Changing a minibinder against a bacterial cupin protein

The target is a cupin domain-containing protein from bacteria, possibly a single domain of a larger chain.

Target sequence: MQFISLKDLREKELVPGFKVRFVHSDNMTLAYWTIKGNSSLPGHSHLHEQVVNIIEGEFELTIDGEVRILKGGEVAVIPPHVTHSGRSVTDCSIIDVFYPIREDYL

The site combines strand residues, including K12, L14, V15 and L41, with loops around R10, P42 to S45 and P100 to L106. The binder is a helical miniprotein of 74 residues.

Starting binder sequence: NRRRLTMRERRELYRRLNALMEEDGRDPSDMMVAVFLAYMKNGGSEEAAREAMRAFRGEFTPEMQEVLDALLAQ

Here is the predicted structure of the unmutated complex.
Amino acid sequence: MQFISLKDLREKELVPGFKVRFVHSDNMTLAYWTIKGNSSLPGHSHLHEQVVNIIEGEFELTIDGEVRILKGGEVAVIPPHVTHSGRSVTDCSIIDVFYPIREDYL
Amino acid sequence: NRRRLTMRERRELYRRLNALMEEDGRDPSDMMVAVFLAYMKNGGSEEAAREAMRAFRGEFTPEMQEVLDALLAQ
């Protein structure tokens, strides 16, 4: 089945303030984040390449020690194994793309 | 040396684990959240992720433990 409506997907709060819905293809995982302002995601790394797309709001993203505040229309590419962390300045809507599939989110 | 699992094999093991949890009346997403929180609190490294999964082994049925052990054996 290849047609998906996000409203039909279960929403999960992975850490305080970070709510997410997942779409898994054969090769990729997409994470649709709804993030409450002034919420933090601690430093972490994973084998997956990640593309962070800010749809709405202001999100402070730290990648390998370099800090940027990103807003709607801005994109970050996080290479595999690179440590990153984040903090929402405002309420945010963010889409993450992972390759390969995040099997730990299945 | 034990052969590393492919991403397809890991995906199948995670799906198996989730199915076993549902058969046992558990919501797999609750476990995912708990493991993720532990991983983030323990430094967020790839090693911390494996340790977080390992820490939940005792809450699993024997069948779930076998699947978890296969996932962690790489």
């Amino acid at each position: 089945m290849q047609f998906i409506s996000l409203k039909d997907l279960r929403e999960k709060e992975l850490v305080p303030g970070f709510k997410v819905r997942f779409v898994h293809s054969d090769n990729m995982t997409l994470a649709y984040w709804t993030i409450k302002g002034n919420s933090s995601l601690p430093g972490h790394s994973h084998l997956h390449e990640q593309v962070v797309n800010i749809i709405e709001g202001e999100f402070e993203l730290t990648i390998d020690g370099e800090v940027r505040i990103l807003k709607g229309g801005e994109v970050a590419v996080i290479p595999p194994h690179v440590t990153h962390s984040g903090r929402s300045v405002t309420d945010c809507s963010i889409i993450d793309v992972f390759y390969p599939i995040r099997e730990d989110y299945l | 040396n034990r052969r590393r699992l492919t991403m397809r094999e890991r995906r199948e093991l995670y799906r198996r684990l989730n199915a076993l949890m549902e058969e046992d009346g558990r919501d797999p997403s609750d476990m995912m959240v708990a493991v993720f929180l532990a991983y983030m609190k323990n430094g967020g490294s790839e090693e911390a992720a494996r340790e977080a999964m390992r820490a939940f082994r005792g809450e699993f049925t024997p069948e779930m433990q076998e699947v978890l052990d296969a996932l962690l054996a790489q």

Structures and outcomes here are computed rather than measured, with every effect resting on how a predicted interface scores. Each variant is built from, and compared with, the best design so far, called the template. Changes always refer to binder residues.

1. What follows from R11L in helix 1 together with S29D in helix 2?

Result: The variant is predicted to bind more tightly and becomes the template. Binder L11 gives up the arginine's hydrogen bond to the backbone of target D26 and lies against target I101 and E103. At binder position 29, a hydrogen bond to target R10 gives way to salt bridges with both R10 and K12. An acid plausibly suits this positive patch, though either change could supply the gain.

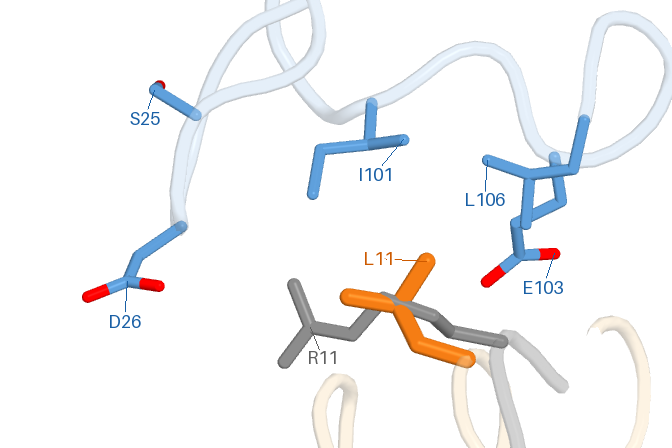
R11L near target D26, I101, E103 and L106, with the old side chain gray, the new one orange and target residues blue. Only one of the repeated predictions is pictured each time, with dashes for its possible hydrogen bonds; the text follows the consensus of the predictions, so the two can differ.

2. How does the design fare with Y14M in helix 1 and G44S in a loop?

Result: It is expected to be a far weaker binder, and the model cannot place it reliably. In the template, binder Y14 rests against target E103 and L106, and binder G44 makes a backbone hydrogen bond with target S45. Losing the broad ring or the glycine's backbone freedom could be responsible.

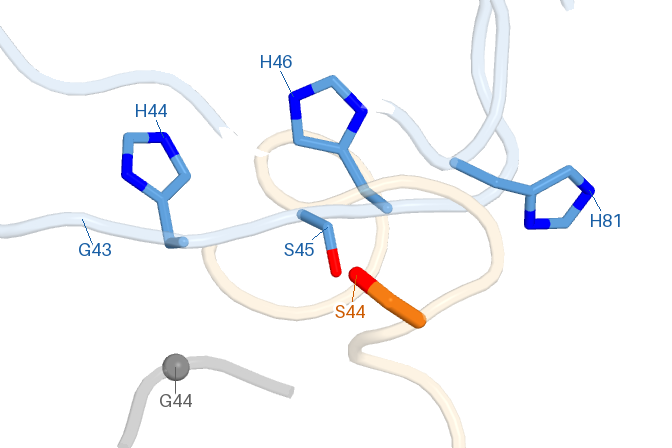
G44S, overlaid on the template's pose, near target H44, S45, H46 and H81.

3. What is the effect of D27H in a loop and E46N in helix 3?

Result: The pair is expected to hurt badly, and no dependable binding arrangement emerges. Both changes remove an acid. In the template, binder D27 forms a salt bridge with target R10, while binder E46 touches target H46 and hydrogen-bonds to H81. Which loss matters more is unresolved.

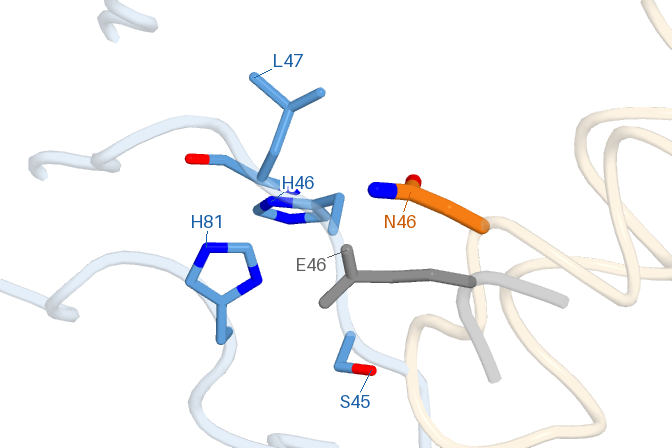
E46N, superimposed on the template's pose, near target S45, H46 and H81.

4. What does M32N in helix 2 do by itself?

Result: This variant is far inferior by the score, and its placement is uncertain. Binder M32 lies among target K12, L14, Y105 and L106. A long, flexible, nonpolar side chain suits those surroundings, and the shorter, polar asparagine probably cannot fill the space.

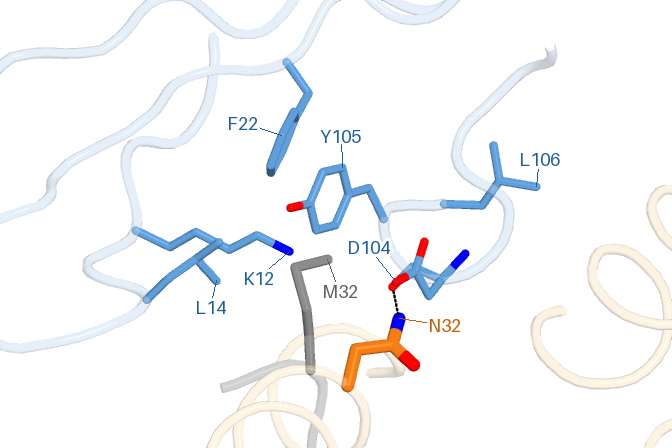
M32N beside target K12, L14, F22, Y105 and L106.

5. What happens when helix 2 takes both V33I and Y39Q?

Result: The variant is superior by the score, so both changes enter the template. Binder I33 settles against target L14, which valine only grazes, perhaps thanks to its extra carbon. Binder Q39 loses the tyrosine's contact with target H44 and its hydrogen bond to the S45 backbone, and only skims target R102 and D104.

Elsewhere, binder M32 gains contact with target F22, binder G43 takes over from G44 in bonding to the target S45 backbone, and binder E46 loses its contacts with target H46 and H81. The gain cannot be assigned to either change alone.

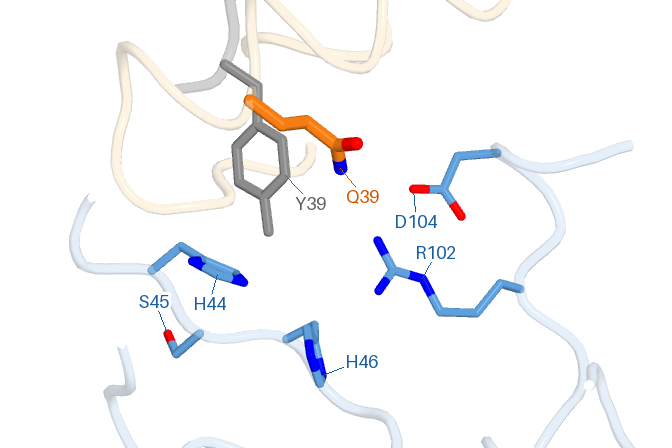
Y39Q near target H44, S45, R102 and D104.

6. Does Q39K in helix 2 alter the prediction?

Result: Yes, the variant is expected to be a stronger binder, and it becomes the template. Where glutamine makes only glancing contact, binder K39 forms a salt bridge with target D104. It also sits near the positive target R102, but the attraction apparently outweighs that repulsion.

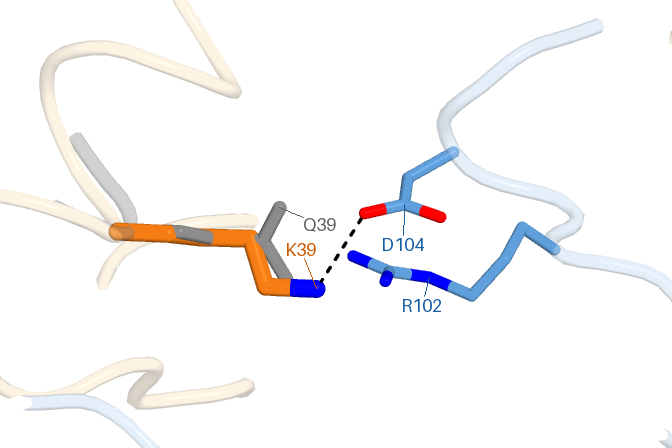
Q39K beside target R102 and D104.

7. How do I33L and F36Y, both in helix 2, compare with the template?

Result: The variant is predicted to bind more weakly. Binder L33 still meets target L14. Binder Y36 keeps the phenylalanine's contacts with target L14, V15 and Y105 but loses L41. Among other shifts, binder L37 leaves target V15, and binder M32 trades target F22 and L106 for L14. The added hydroxyl may sit poorly in this nonpolar patch, although the leucine could also contribute.

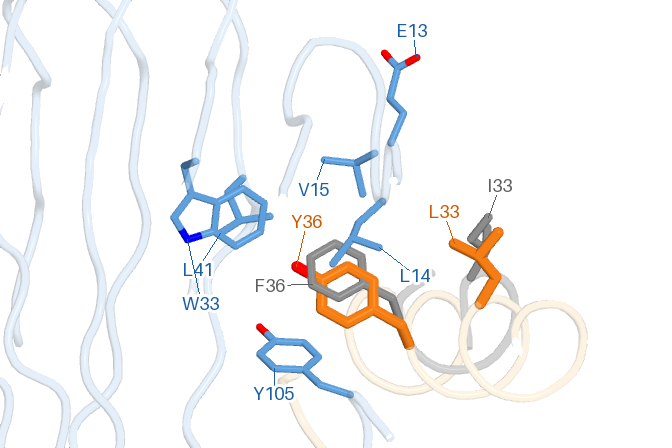
F36Y and I33L near target L14, V15, W33, L41 and Y105.

8. What about I33E and F36H at the same two positions?

Result: These changes are expected to hurt greatly. Binder E33 only brushes target E13 and L14. Binder H36 touches target L14 and Y105 and hydrogen-bonds to the latter, but loses V15 and L41. The new bond seemingly cannot make up for putting polar groups where hydrophobic ones cover the target.

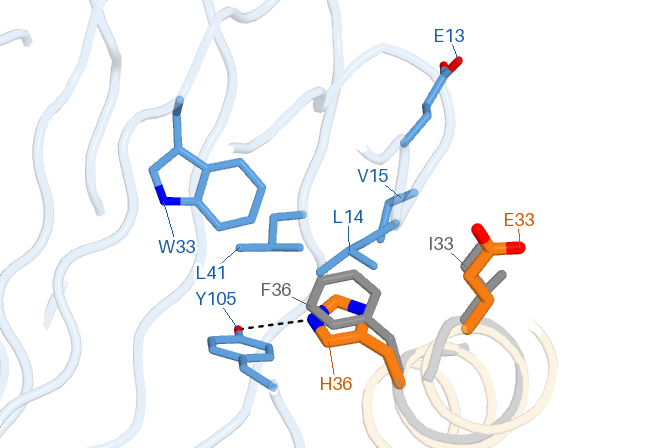
F36H and I33E near target E13, L14, V15, L41 and Y105.

9. What comes of F36R alone in helix 2?

Result: Predicted binding is far weaker, and the model finds no convincing fit. Arginine replaces a ring surrounded by target L14, V15, L41 and Y105, where a charge is probably costly to bury. This change isolates binder position 36 as important.

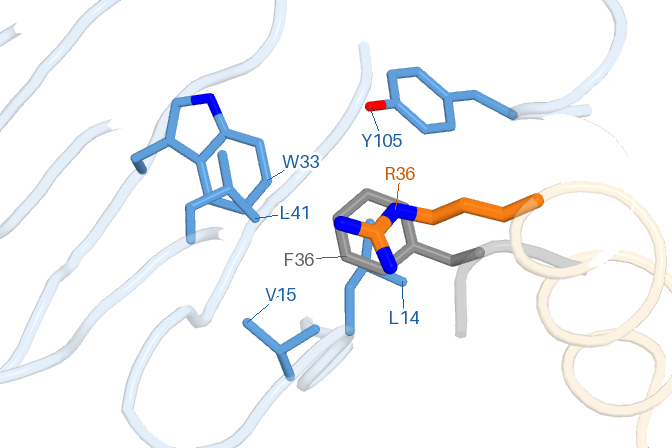
F36R among target L14, V15, W33, L41 and Y105.

10. How does helix 2 respond to D29E and M40L?

Result: By the score, the variant is far inferior. Binder E29 retains both salt bridges, to target R10 and K12. Binder L40 keeps the methionine's contacts with target P42 and H44 but loses L41, and binder M32 loses target F22. Methionine's reach may matter, yet these modest differences do not fully explain so large a drop.

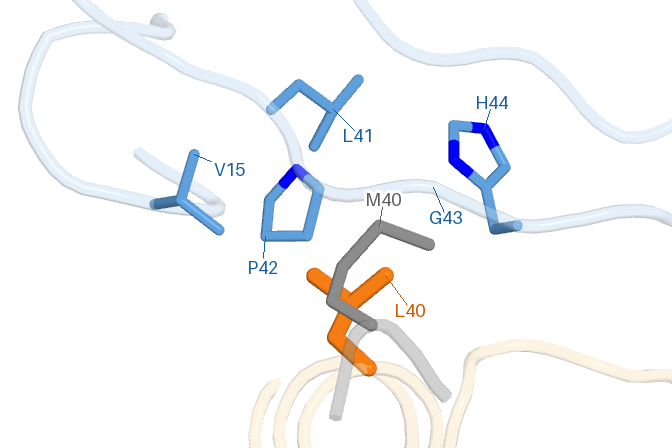
M40L near target V15, L41, P42 and H44.

11. What is predicted for F36I in helix 2 with G43R in a loop?

Result: A much weaker binder is expected. Binder I36 reaches target L14 and Y105 but not V15 or L41, which suggests that being nonpolar is not enough there. Binder R43 lacks the glycine's backbone hydrogen bond to target S45. Binder N18 and M32 also lose target L106, and binder I33 loses L14. Either change could drive this loosening.

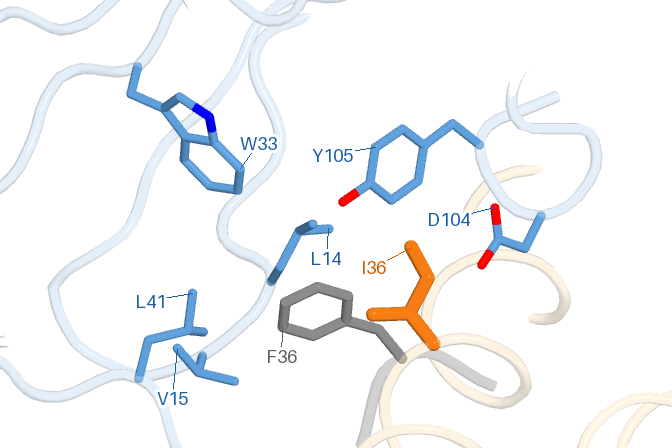
F36I near target L14, V15, L41 and Y105.

12. What does M7P do in helix 1?

Result: The change is expected to hurt. Binder M7 is only lightly in touch with target D26, P100 and E103, and proline keeps just a faint contact with E103. So little contact is lost that the cause may lie in the helix itself, which proline tends to disturb.

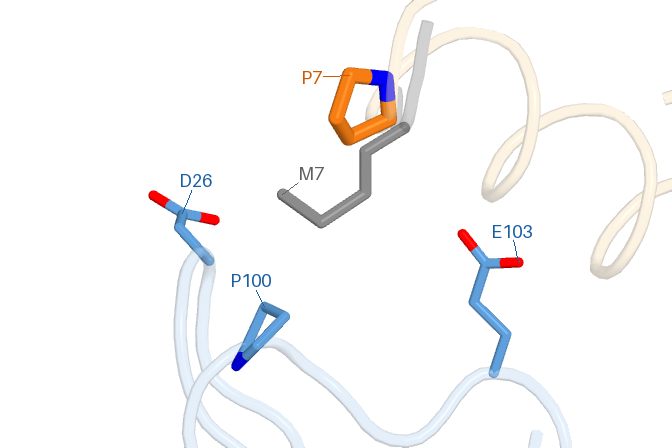
M7P near target D26, P100 and E103.

13. Where does R10H in helix 1 leave the design?

Result: Predicted binding is essentially unchanged, and the template stays. Binder R10 lies against target E103 and forms a salt bridge with it, whereas histidine offers a hydrogen bond. Binder M7 and M32 gain contacts with target P100 and L14, respectively. The salt bridge itself appears replaceable.

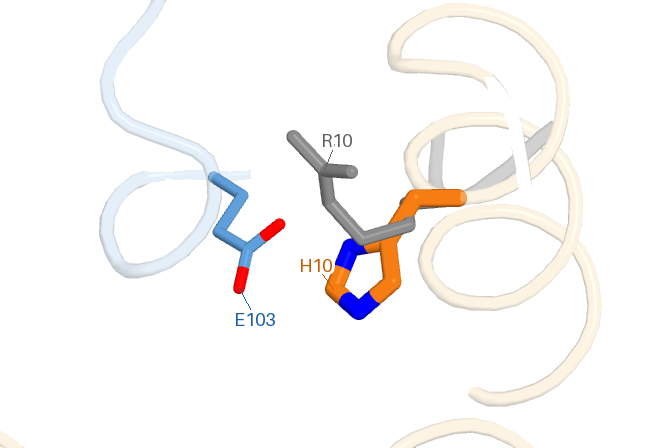
R10H beside target E103.

14. What follows from R10P in helix 1 plus I33V in helix 2?

Result: The variant is predicted to bind far more weakly. Binder P10 makes no lasting contact with the target and may distort its helix. Binder V33, a return to the starting residue, merely grazes target E13 and L14 where isoleucine sits against L14. The two effects cannot be separated.

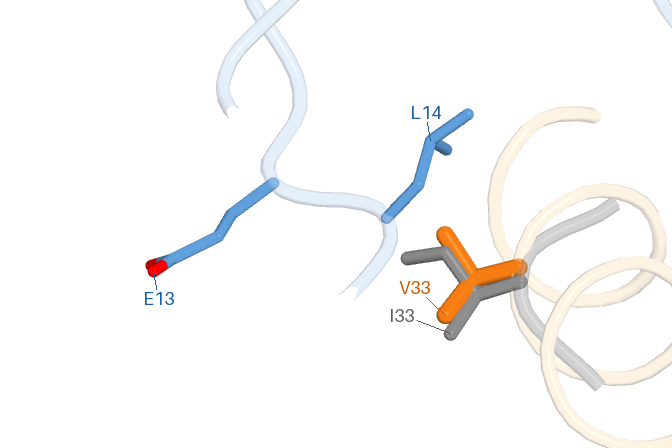
I33V beside target E13 and L14.

15. How do N18K in helix 1 and M32F in helix 2 fare together?

Result: They are far inferior to the template by the score. Binder K18 loses the asparagine's hydrogen bond to the backbone of target L106. Binder F32 keeps target K12, F22 and Y105 and adds L14 and D104, but loses L106, while binder I33 parts from target L14. The rigid ring may displace its neighbours, or the missing hydrogen bond may be the greater cost.

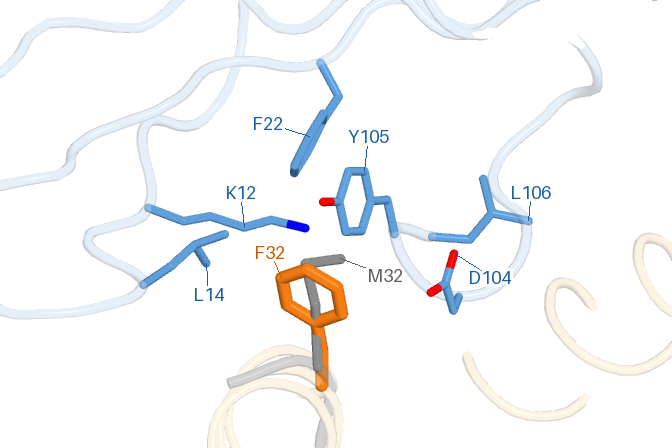
M32F among target K12, L14, F22, D104, Y105 and L106.

16. What is the outcome of F36A in helix 2 with G43L in a loop?

Result: The variant is expected to be a far weaker binder, with no trustworthy position on the target. Alanine is presumably too small to span target L14, V15, L41 and Y105. Leucine may also restrict the loop where binder G43 bonds to the backbone of target S45.

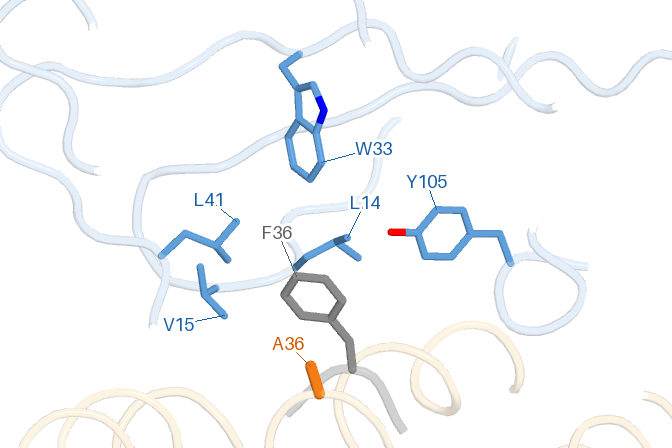
F36A near target L14, V15, W33, L41 and Y105.

17. What does Y14A in helix 1 do on its own?

Result: Weaker binding is predicted. Binder Y14 covers target E103 and L106, whereas alanine retains only slight contact with L106. The broad ring probably supplies useful buried surface.

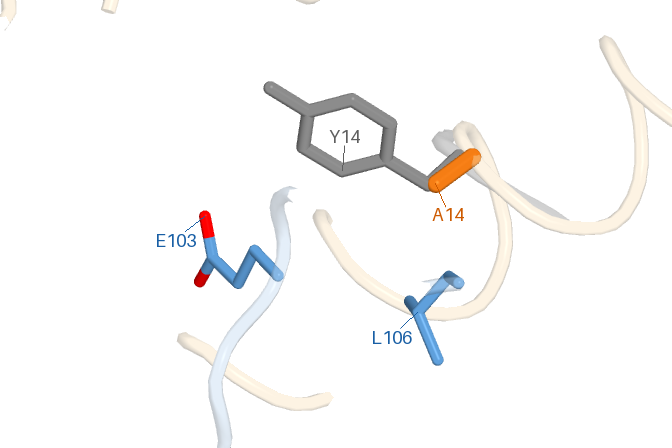
Y14A beside target E103 and L106.

The best design overall is variant 6, which carries R11L, S29D, V33I and Y39K relative to the start. It is predicted to bind far more tightly than the starting design, with a confidently modelled interface.

Final binder sequence: NRRRLTMRERLELYRRLNALMEEDGRDPDDMMIAVFLAKMKNGGSEEAAREAMRAFRGEFTPEMQEVLDALLAQ

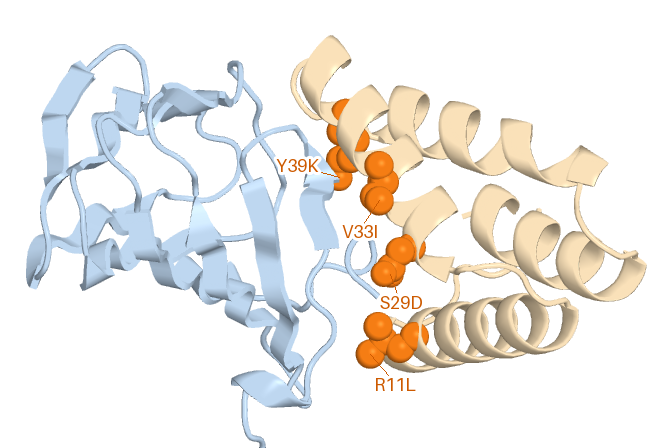
The whole final complex, with the target pale blue, the binder pale orange and the side chains that differ from the start as orange spheres.

What the target wants from a binder

The predictions favor a nonpolar core on binder helix 2, with F36 spanning target L14, V15, L41 and Y105, and M32 reaching target F22, Y105 and L106. Single changes support both positions. Binder I33 against target L14 and M40 against target L41, P42 and H44 extend this core, though they are tested only in pairs.

Around the core, the predictions favor complementary charges: binder K39 for target D104 and, on paired evidence, acids at binder 27 and 29 for target R10 and K12. On helix 1, they favor a broad side chain such as Y14 over target E103 and L106, and accept arginine or histidine at position 10. The best design also has binder L11 against target I101, with binder N18 and G43 bonding to the target backbone at L106 and S45.

The predictions argue against polar or charged side chains in the core and against proline in helix 1. Every variant that replaces binder F36, G43 or G44 is also inferior by the score, although the glycines are never changed alone.